The target is the circadian clock protein KaiC from a Thermoplasmata archaeon.

Target sequence: MSGSDPTGASPRLSTGVAGLDEMLGGGVPAGHLVLVTGLPGTGKTTLALQFLFAGIALGERAIFLSLDEETDSLAATARGFGLPIEAALADGRLEILRLDPRETKQDIHRLQGEFEAELRRRGARRLVVDSISLLHMLSDDETSRRTTLFALASACREAGLTVLFTAEADPLHPEVSRDGLSEYIADGVLVLGYTRDVDGRRISLALRILKMRRTGHARTVQPYTITPRGLEVNAKAVDFGRG

Starting binder sequence: GGGAFFLIIALIHMVIRYYKQGKVNPDFKKVAQDVNDILAQVFMPRSKERDEKIKKLLDKLEKDAKELKKDPEFRELAELALERVKQYREIMRQ

In silico complex, binder last:
Amino acid sequence: MSGSDPTGASPRLSTGVAGLDEMLGGGVPAGHLVLVTGLPGTGKTTLALQFLFAGIALGERAIFLSLDEETDSLAATARGFGLPIEAALADGRLEILRLDPRETKQDIHRLQGEFEAELRRRGARRLVVDSISLLHMLSDDETSRRTTLFALASACREAGLTVLFTAEADPLHPEVSRDGLSEYIADGVLVLGYTRDVDGRRISLALRILKMRRTGHARTVQPYTITPRGLEVNAKAVDFGRG
Amino acid sequence: GGGAFFLIIALIHMVIRYYKQGKVNPDFKKVAQDVNDILAQVFMPRSKERDEKIKKLLDKLEKDAKELKKDPEFRELAELALERVKQYREIMRQ
């Protein structure tokens, strides 16, 4: 059982994002499923990679389940931010689950277990699914979408992982996911969004935490930038009930 | 024996690619729905009930993929689906 001790303090997993751990009181609570929503270009995949590599730097294993982006494209993204993806892939600390439809029969021999058991066998501590919005494209039926999403979330939790799902934001209501369902399964929700400065001449990025079960968190909207080292949040000191 | 998430993930990627290219018709949507329904069962713990549901869904996917194959634009997806049905059935026999 990862996470809890009898005194109520939960282990925290660093996000690898400067300023975000402060907003979270030290990081993501172990065992939580966290949803990251945002419009295109807000840095969801970058944040997800930083999350996994924060663990890899501590000796953890990680899984990136990619539903769209090619492995080479993900590798280029991580390399561009200075994350050591080639080494992590070579030594097995990172596994990217994305099978090319044209790949050969060798992949069949790797498909012997149940999904949850396959996650456990890999010994990972962190999992990213990028993007769950793409699963919803498989069905027009809300009940079917809900069944698949809840089954996925349940399997991830039963495998004992700390999980990050990325999702597309609703363009008309950027604080919610496009599917309207993902927020209800998550223990935490991070919203990556665009904002305008006071003159309306610059578009900036801002992050907020909509919820995080069983812990306090910053309730402010904080600016962030996407730097050569990844996302960096300009966090101000936040009093999570110190008084 | 066990689930076949990796067999299905290739189909998921293909379906998503077709949607992004705007290649959609009613037979394609039936195949996409079948893939979703199998995926939901793949995420669930193994049971005799789940395995029986998967067998029925594979039969449905086979029928829907054969119909989709009649459209040359979707032949590649249809052929992949049929191949993966065969492979999944083989895994389930073990």

All structures and binding effects described here are predicted by computation rather than measured at the bench.

## Design 1

Phe6Arg and Arg84Lys leave predicted binding essentially unchanged from the starting binder, our reference. In helix 1, Phe6 lies against the target's Leu97, Leu99 and Arg122. Arginine instead forms salt bridges with target Glu95 and Glu118, perhaps offset by lost packing and the like charge of Arg122. Position 84, in helix 4, stays peripheral. Neither mutation is kept.

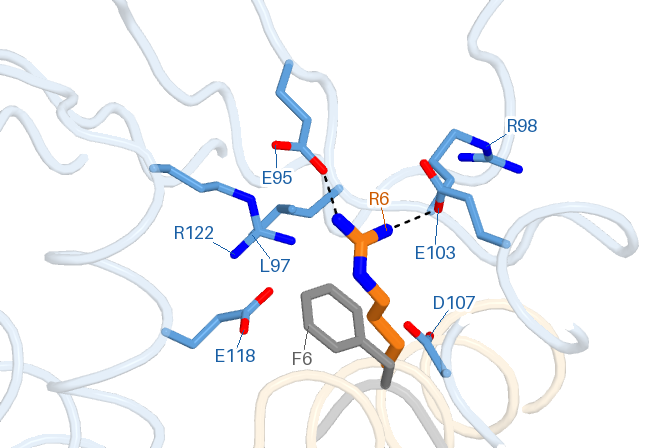
Phe6Arg near target Glu95, Leu97, Glu118 and Arg122, with the old side chain gray, the new one orange and target residues blue. Here and below, any dashes link polar atoms that lie close in one sampled model; the text follows the consensus of the predictions, so the two can differ.

## Design 2

With Tyr19Leu, Phe43Tyr, Arg46Met and Leu80Tyr, the modelled interaction gets much weaker. No reliable pose emerges, so only the old contacts guide us. Leucine cannot reproduce Tyr19's hydrogen bond to the backbone of target Met137, and tyrosine adds a hydroxyl where Phe43, in helix 2, meets target Phe115, Thr148, Ala151 and Leu152. Either could be costly.

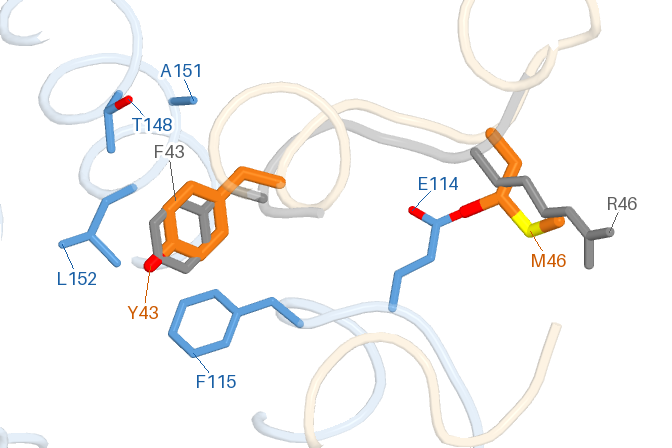
Phe43Tyr and Arg46Met with target Glu114, Phe115, Thr148, Ala151 and Leu152.

## Design 3

Gly3Lys together with Asp37Thr is predicted to diminish binding. Near the binder's N terminus, Lys3 rests on target Leu111, which glycine only grazed, while position 37 loses a faint contact with target Ser144. Binder Leu7 and Asn36 also gain contacts, so the interface offers no clear explanation.

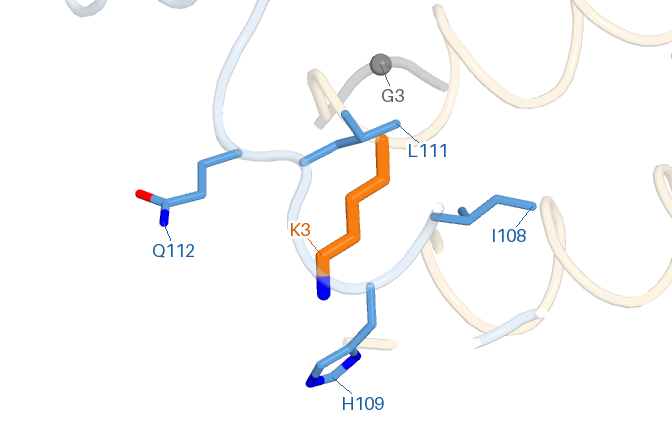
Gly3Lys near target Ile108, Leu111 and Gln112, with the old binder laid onto the new pose.

## Design 4

Combining Phe6Lys and His13Phe makes little difference to predicted binding. Lys6 gives up the ring's packing and sits near the target's positive Arg122. His13, in helix 1, hydrogen-bonds to the backbone of target Ser66 and lies against Leu67 and Arg98; phenylalanine instead covers target Leu99, Asp100 and Pro101. That new packing may balance the losses. The reference stands.

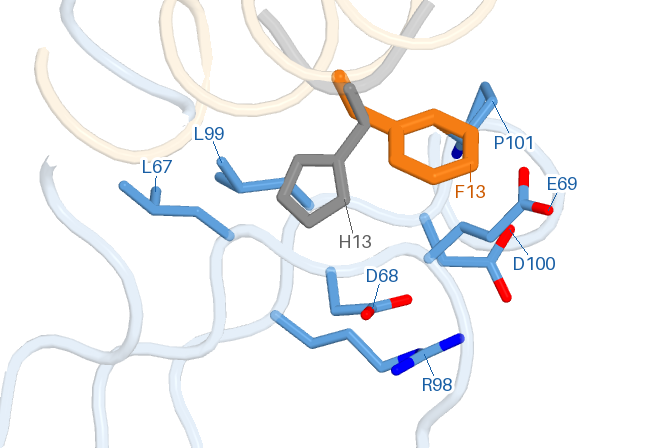
His13Phe with target Leu67, Arg98, Leu99, Asp100 and Pro101.

## Design 5

The design carrying Gly2Ala, Gly3Lys, Leu7Met and His13Met is expected to be a weaker binder. Ala2 gains a backbone hydrogen bond with target Gly113, and Met7 reaches target Ile108, which binder Gln87 leaves. Met13 keeps histidine's packing but loses the bond to target Ser66, although design 4 tolerated that loss. Gly3Lys, shared with design 3, is another suspect.

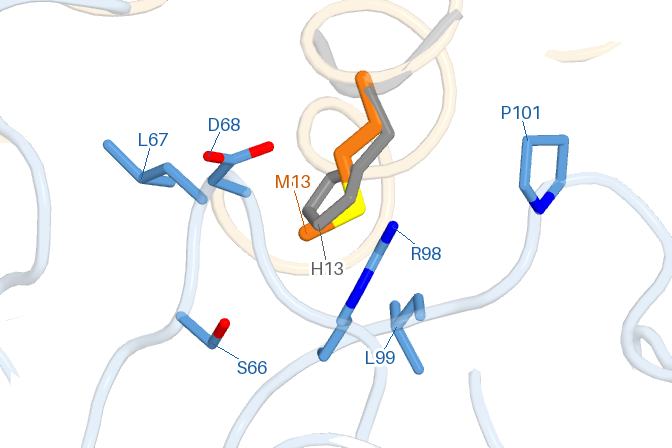
His13Met beside target Ser66, Leu67 and Arg98.

## Design 6

Arg17Leu, Lys20Glu, Leu39Tyr and Phe43Glu are predicted to diminish binding sharply, leaving the pose uncertain. Lys20 normally forms a salt bridge with target Asp68, which glutamate should repel. Glu43 would also bring a charge into the largely hydrophobic patch around target Phe115 and Leu152. Both look unfavorable, though neither is tested alone.

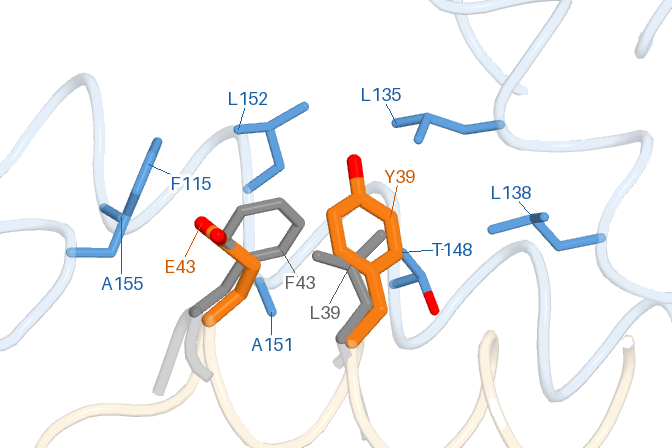
Phe43Glu and Leu39Tyr laid onto the earlier pose, near target Phe115, Thr148 and Leu152.

## Design 7

After Ile9Phe, Lys29Arg, Asn36Lys and Arg50Leu, the modelled interaction is far weaker and the binder cannot be placed with confidence. Asn36, in helix 2, fits against target Leu138 and Ser139 and hydrogen-bonds to Thr148, a site that may not suit a long, charged lysine. Leucine at 50 also removes helix 3's salt bridge to target Glu114.

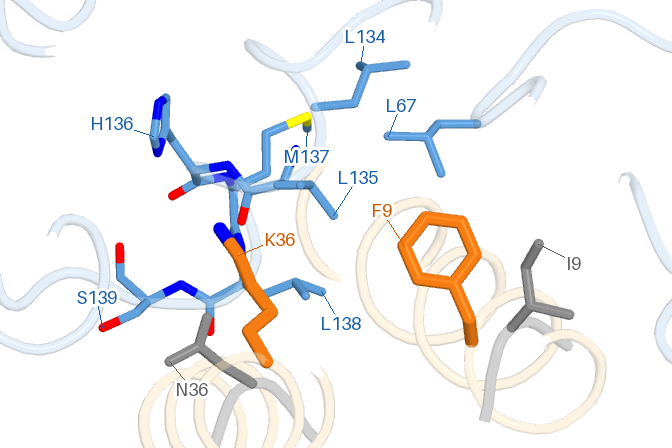
Asn36Lys and Ile9Phe laid onto the earlier pose, near target Leu67, Leu138 and Ser139.

## Design 8

Gly2Leu and Ala40Met give what is expected to be a weaker binder. Yet both add packing: Leu2 meets target Phe115, Glu118 and Arg122, and Met40 extends from target Thr148 to Thr147. The contacts do not account for the decline, but they show that covering more surface need not help.

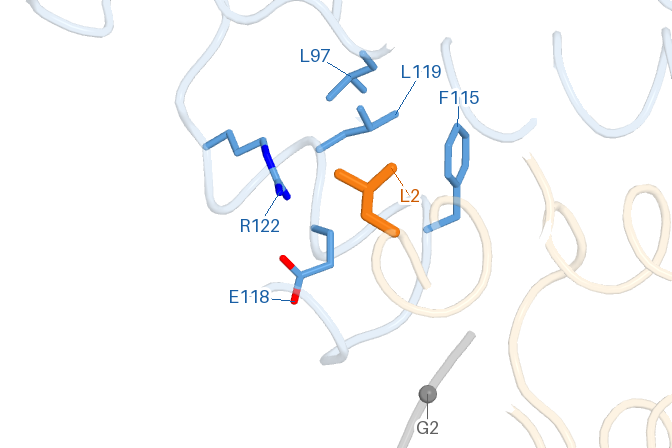
Gly2Leu near target Phe115, Glu118 and Arg122, with the old binder laid onto the new pose.

## Design 9

With Phe6Leu, Leu7Lys, Tyr19Phe and Leu39Pro, predicted binding falls steeply, and no dependable pose remains. Proline could disrupt helix 2 just where Leu39 rests on target Thr148. Phe19 also lacks the hydroxyl that presumably bonds to the backbone of target Met137. The individual costs cannot be separated.

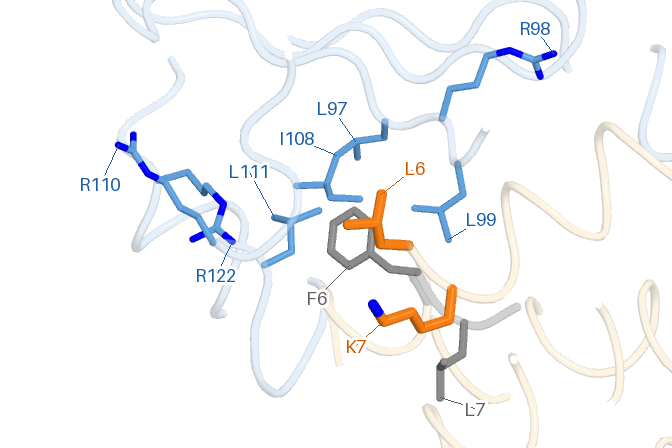
Phe6Leu and Leu7Lys with target Leu97, Leu99, Leu111 and Arg122.

## Design 10

Gly1Val, Phe6Tyr, Leu39Arg and Arg46His make the modelled interaction much weaker. The pose is again unresolved. Arginine puts a bulky charge where Leu39 meets target Thr148, and histidine may not reach target Glu114 as the loop residue Arg46 does. Tyrosine, proline and arginine at 39 have all accompanied large predicted losses, though always alongside other mutations.

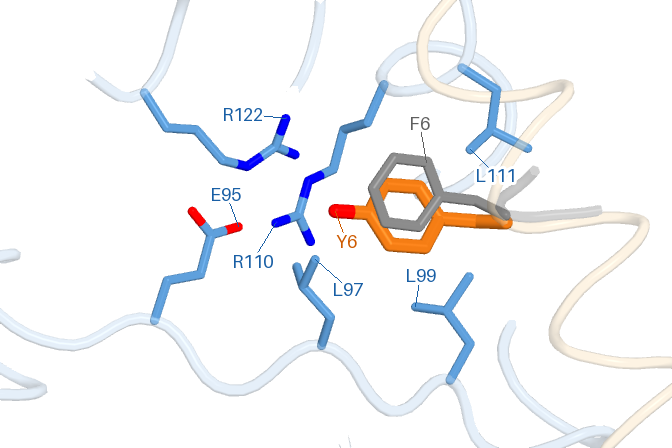
Phe6Tyr laid onto the earlier pose, near target Leu97, Leu99 and Arg122.

## Design 11

Ile9Phe, Ala10Ser, Ile12Val and Arg84His are predicted to boost binding. Ile9 packed only on target Leu99, whereas Phe9 spans Leu65, Leu67 and Leu99, plausibly filling this hydrophobic patch better. Ser10 and Val12 keep their predecessors' contacts with target Pro101 and Leu138, respectively, and His84 has no stable partner. Binder Arg17 also gains a salt bridge to target Asp100. No single mutation can take the credit, and all four pass into the new reference.

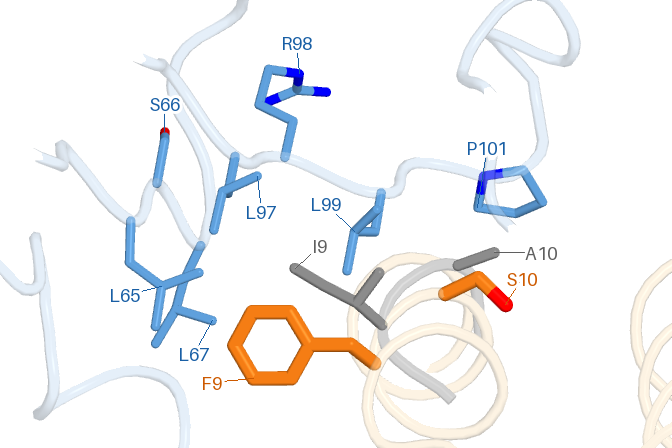
Ile9Phe and Ala10Ser with target Leu65, Leu67, Leu99 and Pro101.

## Design 12

With Phe9Leu and Ser10Ala, the modelled interaction gets stronger. Leu9 packs only on target Leu65, Ala10 sits on Leu99 rather than Pro101, and binder Arg17 loses its salt bridge. However, binder Gly3 and Phe5 now form backbone hydrogen bonds with target Gly113. The smaller side chains may let helix 1 settle so that its N terminus engages that loop. This design becomes the reference.

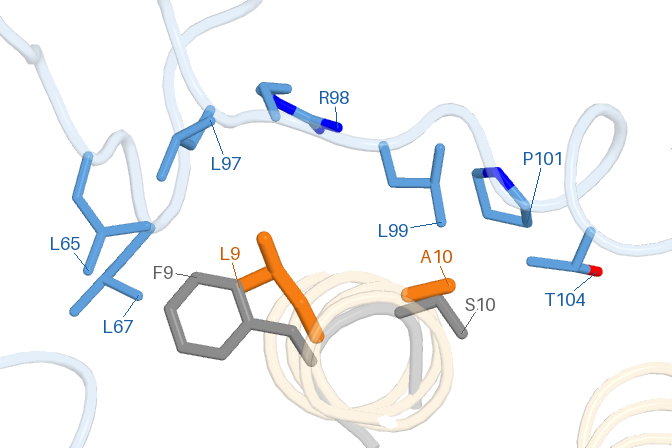
Phe9Leu and Ser10Ala with target Leu65, Leu67, Leu99 and Pro101.

## Design 13

His13Gln and Ile91Leu leave the modelled interaction about as strong as the reference's. Glutamine's amide preserves the hydrogen bond to the backbone of target Ser66 and adds one to Leu99, while giving up packing on Leu67. In helix 4, Leu91 contacts target Ile108 and Gln112 as isoleucine did. Both look like conservative exchanges, and neither is carried forward.

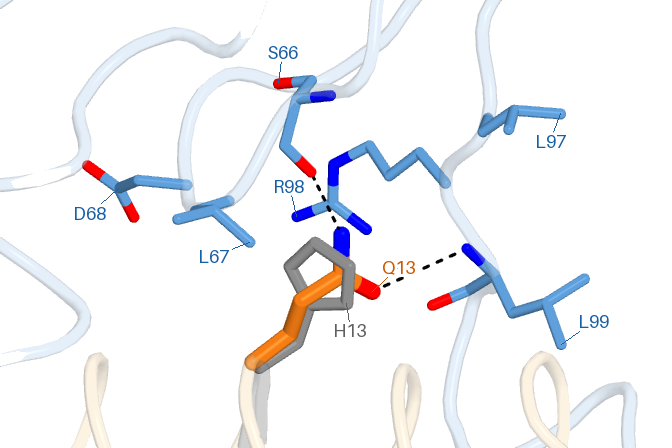
His13Gln with target Ser66, Leu67, Arg98 and Leu99.

## Design 14

Ala10Ser paired with Ile91Leu is expected to make a much weaker binder. Ser10 touches target Pro101 as well as Leu99, while Leu91 slips off target Ile108. Binder Gly3 and Phe5 lose backbone bonds to target Glu114 and Gly113, respectively. Each substitution was tolerated in another setting, so context seems to matter, perhaps through the seating of helix 1.

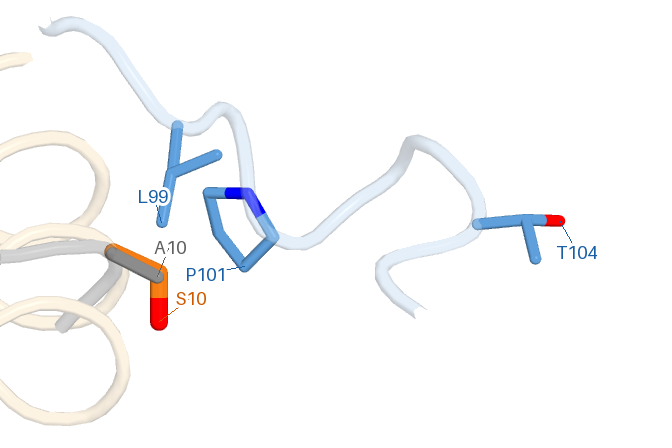
Ala10Ser beside target Leu99, Pro101 and Thr104.

## Design 15

Leu9Phe, Val15Phe, Lys20Ala and Asp37Glu are predicted to diminish binding greatly. Phe9 regains target Leu67 and Leu99, Phe15 stays on target Leu138, and Glu37 finds no lasting partner. Ala20 forfeits the salt bridge to target Asp68, and the binder's N-terminal bonds to target Gly113 and Glu114 disappear. Those polar losses probably outweigh the added packing.

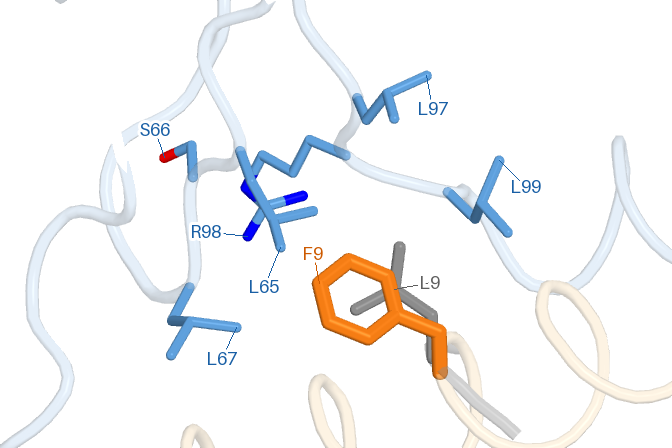
Leu9Phe with target Leu65, Leu67 and Leu99.

## Design 16

With His13Trp and Ile16Tyr, the modelled interaction gets far weaker. Trp13 trades the bond to target Ser66 for packing from Arg98 to Pro101. Tyr16 keeps target Leu134 and hydrogen-bonds to Asp68, but leaves Leu67. The N-terminal bonds to target Gly113 and Glu114 are lost again, suggesting that the two larger rings together disturb the fit of helix 1.

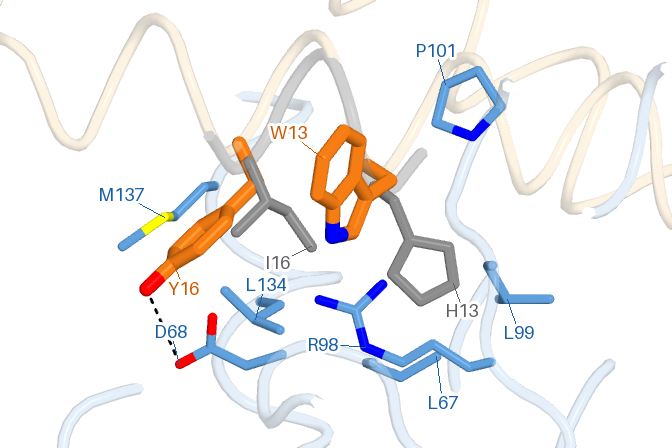
His13Trp and Ile16Tyr with target Leu67, Asp68, Arg98, Pro101 and Leu134.

## Design 17

Gly1His, Gly3Lys, His13Tyr and Ile91Tyr yield what is expected to be a far weaker binder. Tyr13 hydrogen-bonds to target Arg98, Asp100 and Arg102, Lys3 pairs with Asp107, and Tyr91 moves onto Leu111 and Gly113. But the pose shifts: the N terminus loses its bonds to target residues 112–114, and binder Leu9 and Ala32 leave target Leu65 and Leu138. The new contacts apparently cannot replace these.

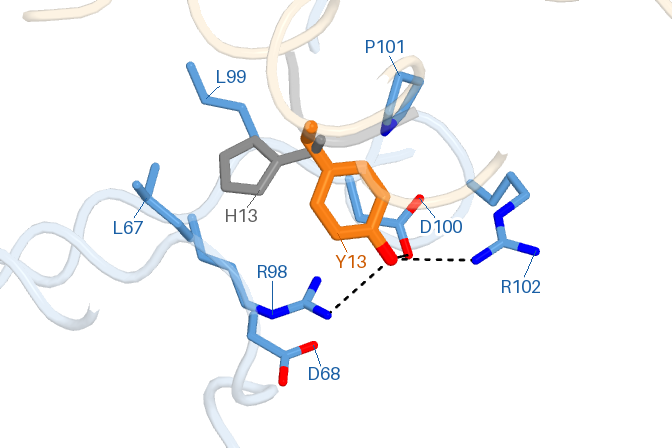
His13Tyr with target Arg98, Asp100, Pro101 and Arg102.

## What the target favors

Design 12 is the best overall, with a confidently modelled interface and far stronger predicted binding than the start. Its net mutations are Ile9Leu, Ile12Val and Arg84His.

Final binder sequence: GGGAFFLILALVHMVIRYYKQGKVNPDFKKVAQDVNDILAQVFMPRSKERDEKIKKLLDKLEKDAKELKKDPEFRELAELALEHVKQYREIMRQ

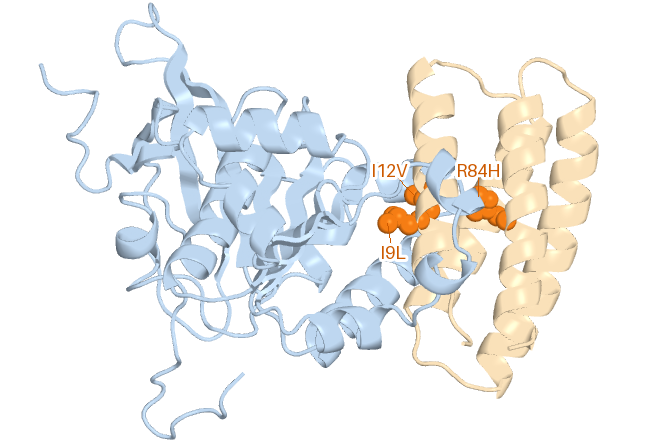
The final complex, with the target pale blue, the binder pale orange and side chains that differ from the start as orange spheres.

The predictions favor a binder whose helix 1 presents modest hydrophobic side chains: Leu9 on target Leu65, Ala10 on Leu99, Val12 and Val15 on Leu138, and Ile16 on Leu67 and Leu134. They also favor N-terminal glycines, with the backbone bonded to target residues 112–114. Binder position 13 suits histidine or glutamine, which bond to target Ser66, though phenylalanine was tolerated earlier. Position 6 accepted positive charge in the starting background.

The best model also retains Tyr19's hydrogen bond to target Met137, and salt bridges from Lys20, Lys29 and Arg50 to target Asp68, Asp140 and Glu114, respectively. Helix 2 supplies polar Gln33 and Asn36 around target Ser139, and hydrophobic Leu39 and Phe43 around Thr148. In helix 4, His84 bonds to target Thr104 and Ile91 packs on Ile108.

Since the mutations came in groups, the warnings are tentative. The predictions disfavor lysine at binder position 3, tryptophan or tyrosine at 13, loss of the positive charge at 20, and replacement of Tyr19, Leu39 or Phe43. Above all, they argue against extra bulk that gains local packing at the expense of the N-terminal backbone bonds.